Fitting a minibinder to a bacterial nuclear transport factor 2 family protein

How can one small protein complement a surface that mixes oily aromatic rings with charged side chains? Nonpolar groups gain from being covered, whereas charges give up water reluctantly unless offered a partner. The site considered here, on a bacterial nuclear transport factor 2 family protein, presents both across its helices and loops. All structures are predicted, and every binding outcome is computed from them rather than measured.

The target sequence, possibly one domain of the protein: MDFESLIKKMTRAAVQGNGSTVVDCFTVDGVYHDVFYGDFTGRNIARMIEDYFHRDGKNFRWDIFDPVEQRNKGYARYVFSYDSRLKNFENKRAIFEGVAICTLSNGKISDYREIATATTGLALMGFPPAKISKFVAREADALVKRPESASHLTTSSTRS

The starting 63-residue binder: SRIERILKELVKNAKSDEAREAAEFLLQDYKRLRNTIFWDSEADEKEFEEKIRAYRLRFGGSS

Folding the sequences together gives this model.
């Protein structure tokens, strides 16, 4: 399956709460890196869609724009939105802009990651600034732990 | 936390593979959801208390 069809199938299945179809878009060992819930593989991707996404939100929309694919990489810009089910933020409409970043293998996703405007959605739901700041700190902590960040963190300690 | 300690105890004391797997899922879900920005200590702790009660009803007498 080409990347455009694959990412549109995956995101539509997620909107519909069809966790099994989302998992079918991934390789056996494929990883879904979610900005809010963390990392998931296998059946746990389906549980994340059905029990976390659809626990905390409803009336989802996920529109894909400008899909591009080269070699084993696929990128697509998106707009994602839903109505909150969170107890203190019920029915607030959150909206996010982002870029889906996929590593592909044999017509399936082996790694799904995103760069998203998560804080805009939190702000639209009405999260207080202190909680949004804590989320940013968690995002920063996760980023500095990625192998890709390692040499960036040692630059100041490797002088001379 | 108190809920996490109870869930760990349920995993440890489970008398069947089915009971252990169910307790492990509850523990995994608790730890994952508690670490999200979406966690509400009052409402979500209550929800997990209900899930623990349902677990005990389903697997009662397994201790």
């Amino acid at each position: 399956m080409d990347f455009e069809s694959l990412i549109k199938k995956m995101t539509r299945a997620a909107v519909q709460g069809n966790g099994s179809t989302v998992v079918d878009c991934f390789t056996v060992d494929g990883v879904y890196h979610d900005v809010f819930y963390g990392d998931f593989t296998g059946r746990n991707i389906a549980r994340m869609i059905e029990d976390y996404f659809h626990r905390d939100g409803k009336n989802f929309r996920w529109d894909i724009f400008d899909p591009v694919e080269q070699r084993n990489k696929g990128y697509a810009r998106y707009v994602f939105s839903y109505d909150s089910r969170l107890k203190n933020f019920e029915n607030k409409r959150a909206i996010f802009e982002g870029v889906a970043i996929c590593t592909l293998s044999n017509g399936k996703i082996s790694d799904y990651r995103e760069i998203a405007t998560a804080t805009t959605g939190l702000a639209l739901m009405g999260f207080p600034p202190a909680k949004i700041s804590k989320f940013v700190a968690r995002e920063a902590d996760a980023l500095v732990k990625r192998p890709e960040s390692a040499s960036h963190l040692t630059t100041s300690s490797t002088r001379s | 936390s108190r809920i996490e300690r109870i869930l760990k105890e349920l995993v440890k004391n489970a008398k069947s593979d089915e009971a252990r797997e169910a307790a492990e899922f509850l523990l995994q879900d608790y730890k994952r959801l508690r670490n999200t920005i979406f966690w509400d200590s009052e409402a979500d702790e209550k929800e997990f208390e209900e899930k623990i009660r349902a677990y005990r009803l389903r697997f009662g007498g397994s201790s």

The binder meets the target with helix 2, helix 3 and the loop between them. Each candidate is made from, and compared with, the current lead, initially the starting design. All edits are to the binder.

1. What does p.Ile37Phe do in the binder's loop? It is predicted to destabilize the complex severely. The isoleucine nestles among target Phe36, Leu122, Phe127, Lys131 and Phe135, whereas the phenylalanine candidate cannot be placed reliably on the target. Both residues are hydrophobic, so the likely problem is shape: a broad, rigid ring may not fit where a compact branched chain does.

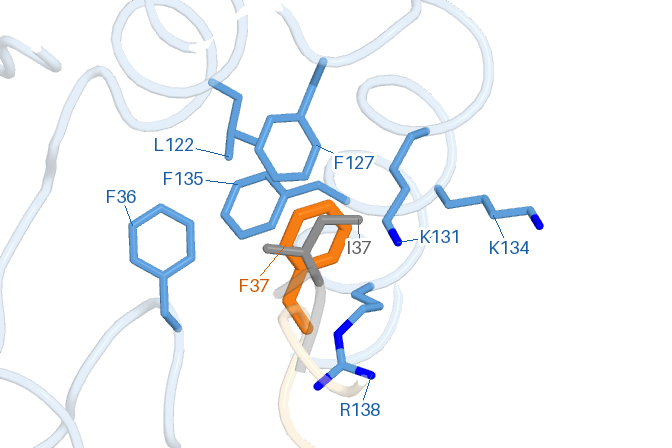
The p.Ile37Phe site with target Phe36, Leu122, Phe127 and Phe135, showing the old side chain in gray, the new one in orange and target residues in blue. Throughout, dashed lines are the polar contacts of just the one model drawn; the text goes by what most predictions agree on, which may be fewer bonds.

2. How does p.Asp29Ala, in helix 2, fare? It is predicted to be harmless, though no improvement, so the current lead stays. Alanine gives up a salt bridge to target Arg47 and a hydrogen bond to target Tyr52, but still rests against that tyrosine. Binder Gln28 also loses its hydrogen bond to Arg47. Compensation may come from binder Phe25, now touching target Asp51, and binder Arg32, now hydrogen-bonded to the backbone of target Tyr37.

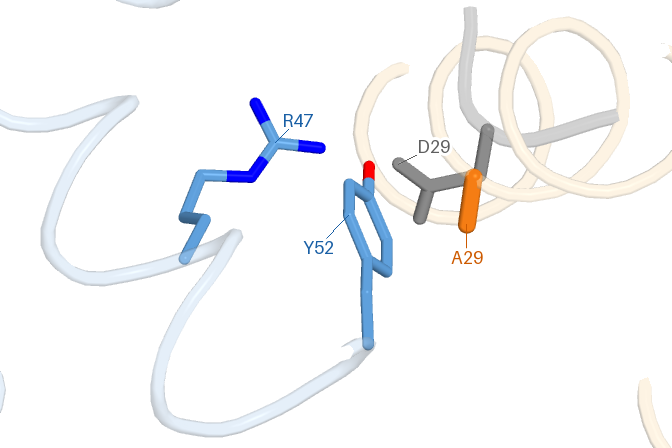
The p.Asp29Ala site with target Arg47 and Tyr52.

3. What follows from p.Glu47Gly in helix 3? The candidate is predicted to bind more weakly. The glutamate forms a salt bridge with target Arg55, while glycine makes no lasting contact. Binder Gln28 and Asp29 also lose their polar links to target Arg47. The missing charge pair is a likely cause, and glycine may loosen the helix too.

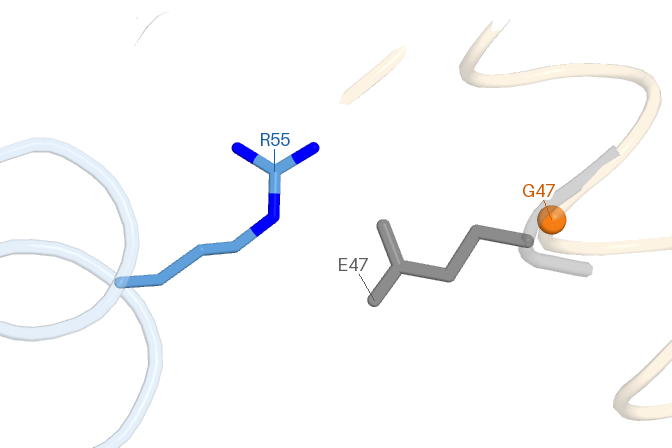
The p.Glu47Gly site with target Arg55.

4. What is the effect of p.Phe38Lys in the loop? It is expected to reduce affinity sharply. The phenylalanine lies against target Phe36, Tyr37, Leu86 and Phe127, and with lysine the model finds no dependable binding mode. A flexible, charged chain is probably a poor substitute for a flat ring in such nonpolar surroundings.

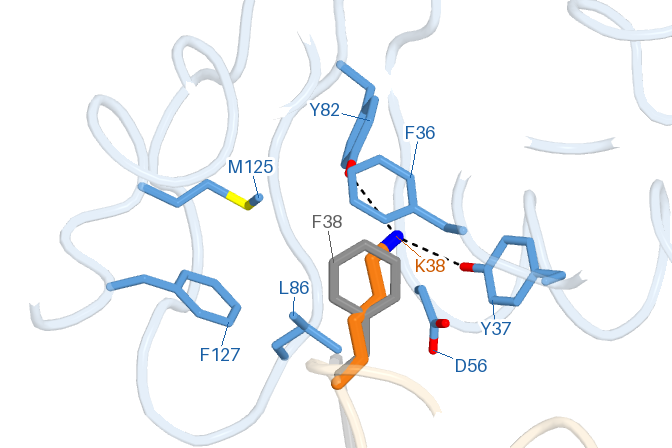
The p.Phe38Lys site with target Phe36, Tyr37, Leu86 and Phe127.

5. How does the loop respond to p.Thr36His? The candidate underperforms badly in silico. Threonine sits against target Tyr37, but with histidine the binder's placement becomes uncertain. One contact hardly explains so large a loss; perhaps the small, branched threonine also shapes the loop that presents binder Ile37 and Phe38.

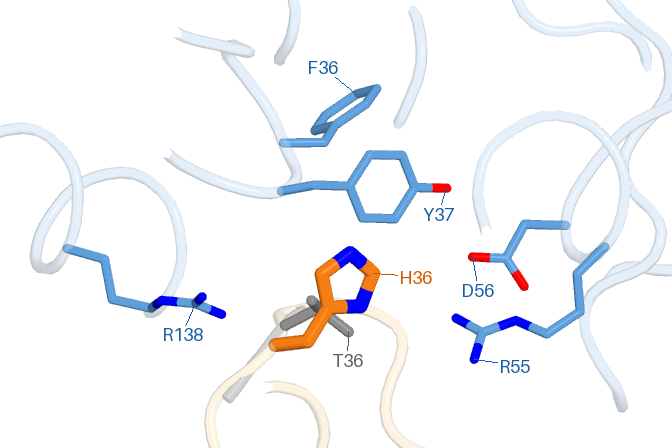
The p.Thr36His site with target Phe36, Tyr37 and Arg55.

6. What happens with p.Phe38Ile in the same loop? This edit is predicted to be very harmful. No credible complex emerges to replace the one in which the ring touches target Phe36, Tyr37, Leu86 and Phe127. Isoleucine is nonpolar and uncharged, so taken with the lysine result, this suggests that the position depends on phenylalanine's reach and flat aromatic face.

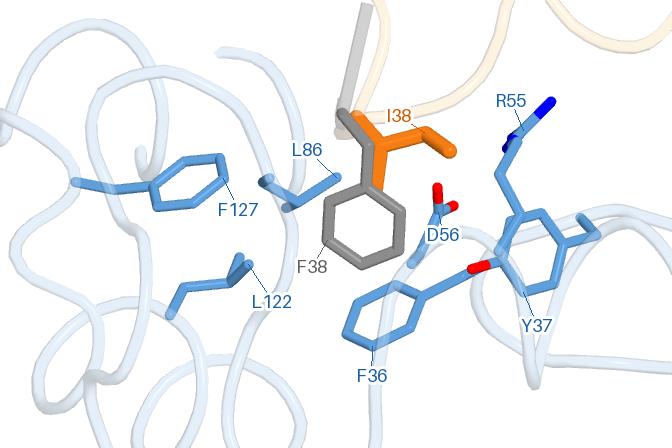
The p.Phe38Ile site with target Phe36, Tyr37, Leu86 and Phe127.

7. Where does p.Glu47Arg, in helix 3, leave the binder? It is expected to reduce affinity. The salt bridge to target Arg55 gives way to two positive charges close together. Binder Glu42 gains a salt bridge to target Lys87, while binder Gln28 loses its hydrogen bond to target Arg47. Since both glycine and arginine fall short, the negative charge seems to be what matters here.

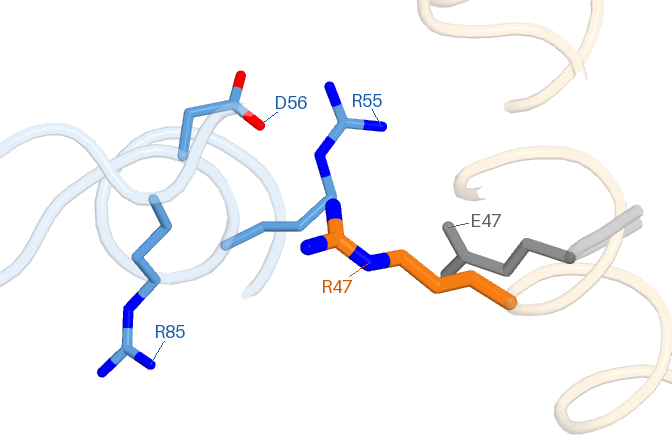
The p.Glu47Arg site with target Arg55, Asp56 and Arg85.

8. What comes of p.Leu33Asn in helix 2? The candidate is predicted to bind far more weakly. Leucine leans on target Tyr52 and Arg55, whereas the asparagine version has no well-defined position on the target. The two side chains are similar in size, which points to polarity: an amide is costly to strip of water and covers a ring less favorably.

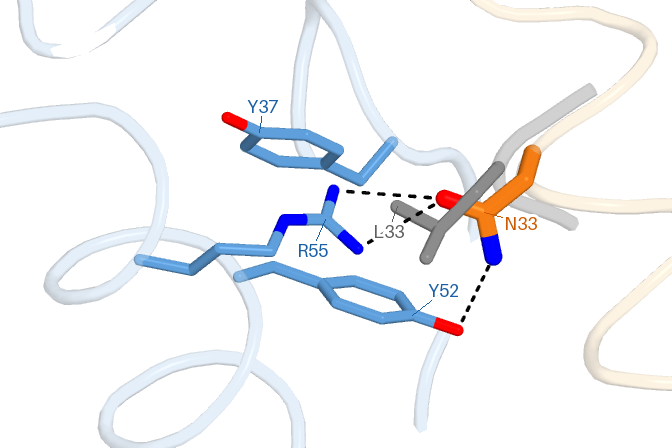
The p.Leu33Asn site with target Tyr37, Tyr52 and Arg55.

9. What does the loop edit p.Thr36Trp bring? It is predicted to destabilize the complex greatly. Threonine's contact with target Tyr37 has no trustworthy counterpart, because the model cannot settle the binder in place. Histidine and tryptophan both introduce a bulky ring, so limited room or a distorted loop could explain both results.

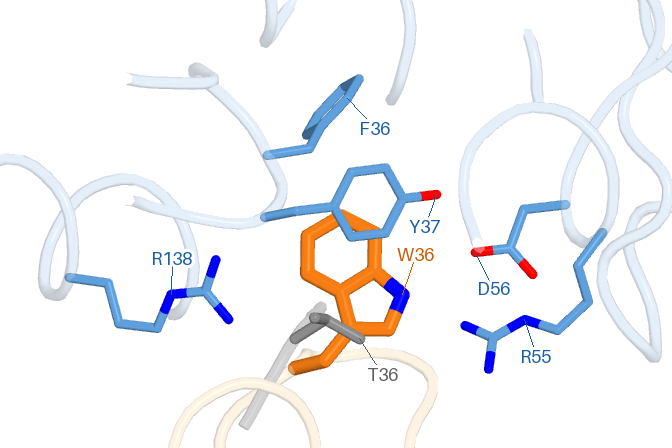
The p.Thr36Trp site with target Phe36, Tyr37 and Arg55.

10. How does p.Phe25Trp, in helix 2, compare? It is predicted to bind more tightly and becomes the current lead. Phenylalanine touches only target Arg47, while tryptophan spreads across target Arg43, Asn44 and Arg47. Its larger, electron-rich ring system plausibly suits the arginines' flat cationic groups and hydrocarbon stems. The gain comes although binder Gln28 loses its hydrogen bond to Arg47 and binder Ile37 its contact with target Leu122.

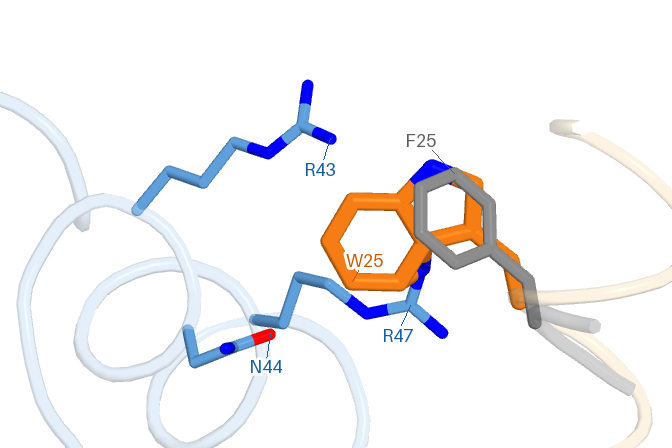
The p.Phe25Trp site with target Arg43, Asn44 and Arg47.

11. What do p.Gln28Met in helix 2 and p.Asp40Asn in the loop do together? The pair is expected to enhance affinity, and both edits enter the current lead. Methionine, like the glutamine before it, only grazes target Asn44 and Tyr52. At binder position 40, a hydrogen bond to target Asn88 is exchanged for contact with target Lys87. Binder Arg32 also no longer sits close to the like charge of target Arg47. That relief may help, but neither edit is tested alone, so the credit cannot be divided.

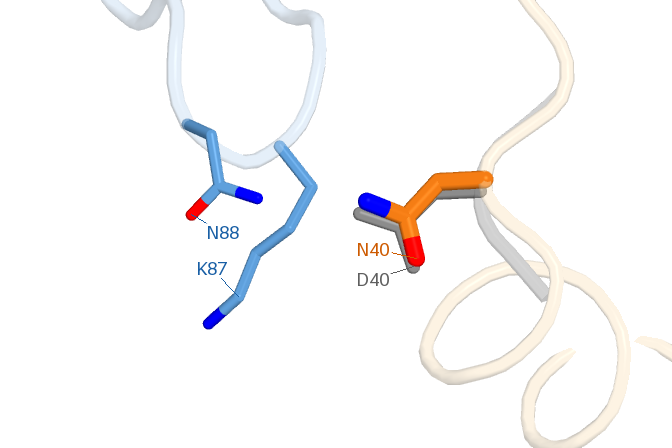
The p.Asp40Asn site with target Lys87 and Asn88.

12. What is the result of p.Glu21Ala in helix 2? It is predicted to be harmful. In the current lead this glutamate pairs with target Arg43, and alanine holds no steady contact with the target. Alanine suits helices well and no other contacts change, so the lost salt bridge is the simplest explanation.

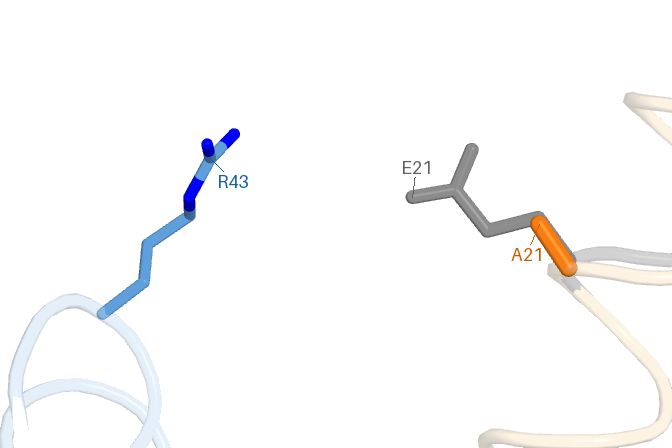
The p.Glu21Ala site with target Arg43.

13. What does p.Ser41Pro do at the start of helix 3? The candidate outperforms the current lead in silico and replaces it. Neither serine nor proline has a lasting target contact, yet binder Met28 now settles against target Phe40, Asn44 and Arg47. Proline is often comfortable in a helix's first turn and may stiffen this junction, though the contacts do not show how the effect reaches Met28.

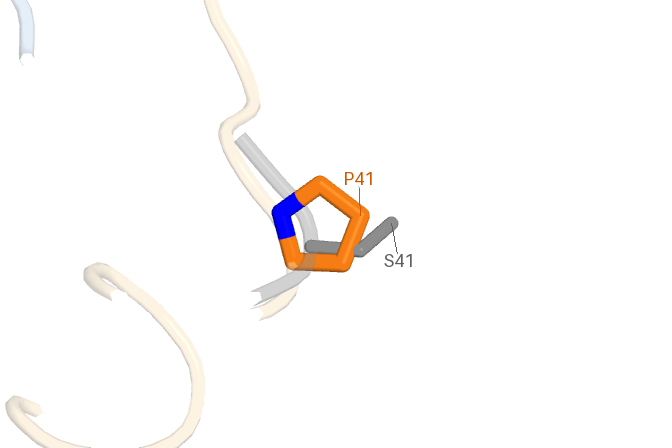
The p.Ser41Pro site, with no target residue near enough to be drawn.

14. How does helix 2 take p.Arg32His? The edit is expected to reduce affinity. Arginine lies against target Phe40 and Tyr52 while hydrogen-bonding to the backbone of target Tyr37 and Asp39. Histidine keeps the aromatic contacts but loses those bonds, and binder Met28 slips off Phe40. The shorter side chain probably lacks the reach and the multiple donors needed to do both jobs.

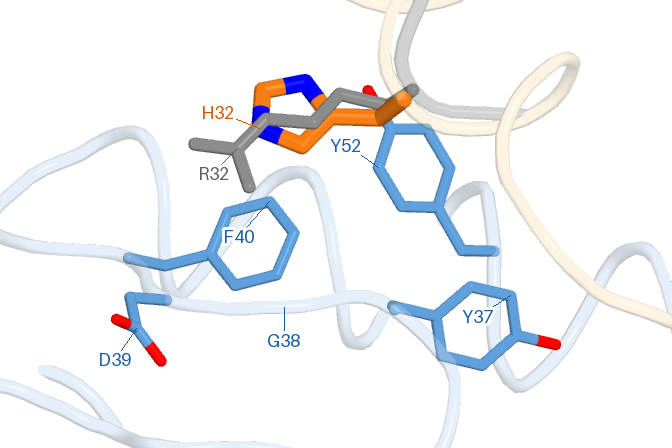
The p.Arg32His site with target Tyr37, Asp39, Phe40 and Tyr52.

15. What happens when p.Arg32Met in helix 2 accompanies p.Thr36Lys in the loop? The combination is predicted to be strongly harmful, and no reliable arrangement of the complex is found. Methionine cannot donate arginine's hydrogen bonds to the target backbone, and lysine puts a long, charged chain where threonine meets target Tyr37. Both positions have already proved sensitive, so either edit or both could be responsible.

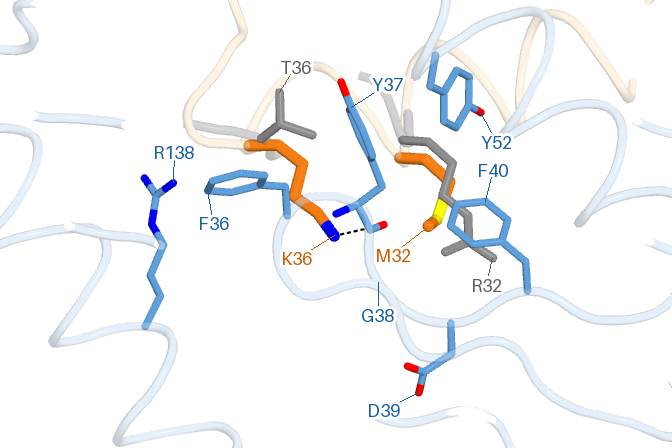
The p.Arg32Met and p.Thr36Lys sites with target Tyr37, Asp39, Phe40 and Tyr52.

16. What does p.Asp29Gly do to helix 2? The candidate is predicted to bind much more weakly. The bonds to target Arg47 and Tyr52 disappear, and glycine scarcely brushes the tyrosine. Binder Trp25 shifts from target Arg43 toward Asp51 and Tyr52, binder Met28 leaves Arg47, and binder Arg32 leaves Tyr52. Alanine lacks the same polar bonds yet is tolerated, so lost packing and a more flexible helix are likelier causes, although alanine is tested in an earlier background.

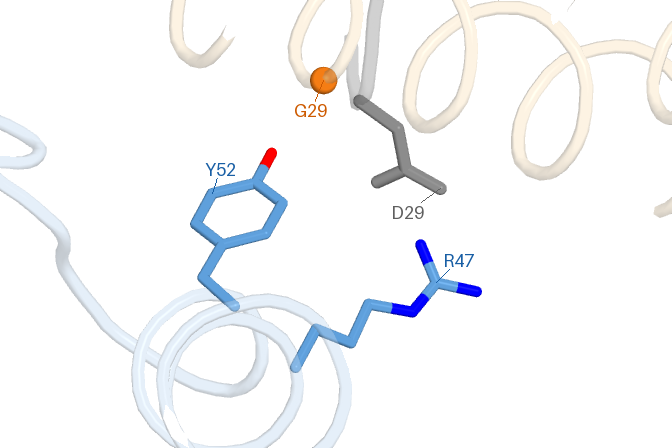
The p.Asp29Gly site with target Arg47 and Tyr52.

17. How does p.Asp44Gly, in helix 3, turn out? It is predicted to destabilize the complex. The aspartate's salt bridge to target Arg55 is gone, with no contact to replace it. Binder Met28 also loses touch with target Phe40 and Arg47, and binder Asp29 comes near the like charge of target Asp51. Lost attraction and a looser helix may both contribute.

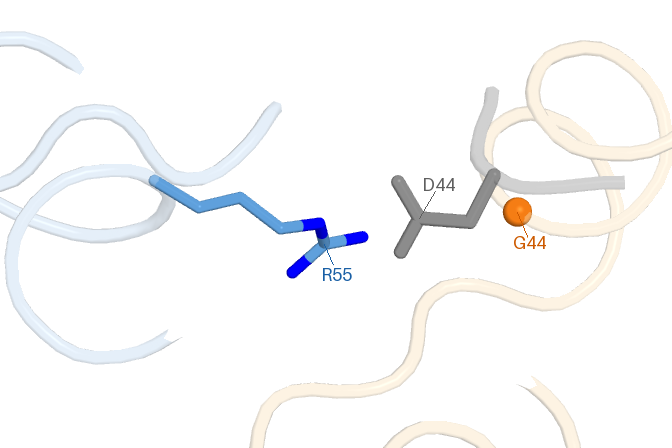
The p.Asp44Gly site with target Arg55.

18. What is the consequence of p.Arg32Glu in helix 2? This candidate underperforms by a wide margin in silico, and its placement is unreliable. Glutamate cannot donate arginine's hydrogen bonds to the backbone of target Tyr37 and Asp39. It would also bring a negative charge toward carbonyl oxygens and the rings of target Phe40 and Tyr52, which may explain why it fares worse than histidine.

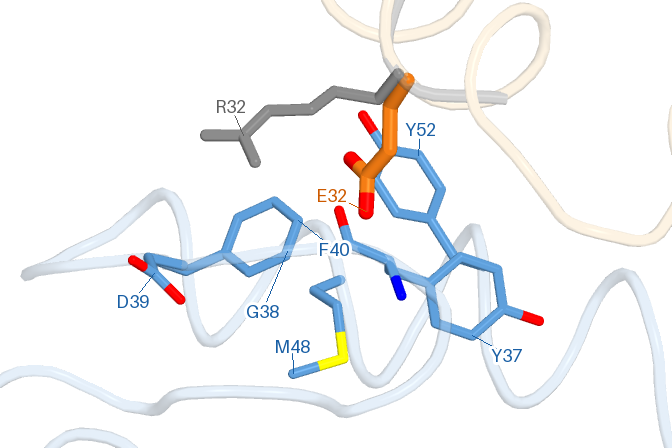
The p.Arg32Glu variant laid onto the earlier design's pose, with target Tyr37, Asp39, Phe40 and Tyr52.

The best design overall is candidate 13, carrying p.Phe25Trp, p.Gln28Met, p.Asp40Asn and p.Ser41Pro. It is predicted to bind far more tightly than the starting design, with a confidently modelled interface.

Its sequence: SRIERILKELVKNAKSDEAREAAEWLLMDYKRLRNTIFWNPEADEKEFEEKIRAYRLRFGGSS

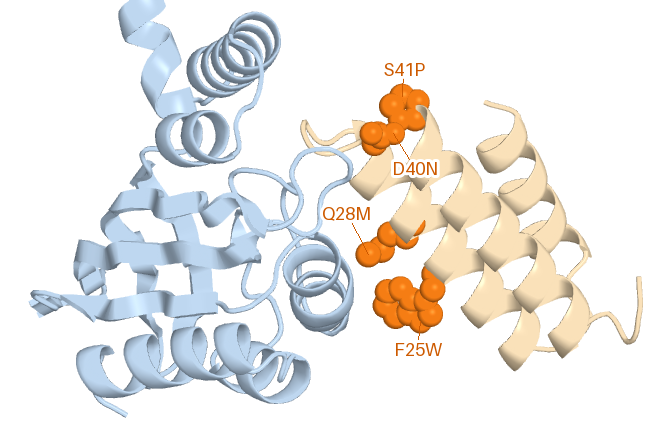
The whole final complex, with the target in pale blue, the binder in pale orange and the side chains that differ from the start as orange spheres.

What does this target want from a binder? The predictions favor a closely fitted, largely nonpolar core: branched Ile37 and aromatic Phe38 against the patch around target Phe36 and Phe127, with small Thr36 and hydrophobic Leu33 beside target Tyr37. At binder position 32 they favor arginine, which both covers aromatic rings and donates hydrogen bonds to the target backbone.

Around that core, they favor binder acids facing the target's arginines: Glu21 for Arg43, and Asp44 and Glu47 for Arg55. Binder position 25 does better with tryptophan's broad ring, and position 41 with proline, while Met28 and Asn40 are supported only as a pair. Position 29 appears to need a side chain against target Tyr52 more than a charge. The predictions argue against bulkier residues at binder positions 36 and 37, losing the ring at 38, polarity at 33, an acid at 32, a positive charge facing target Arg55, and glycine at the contact positions tested in the helices.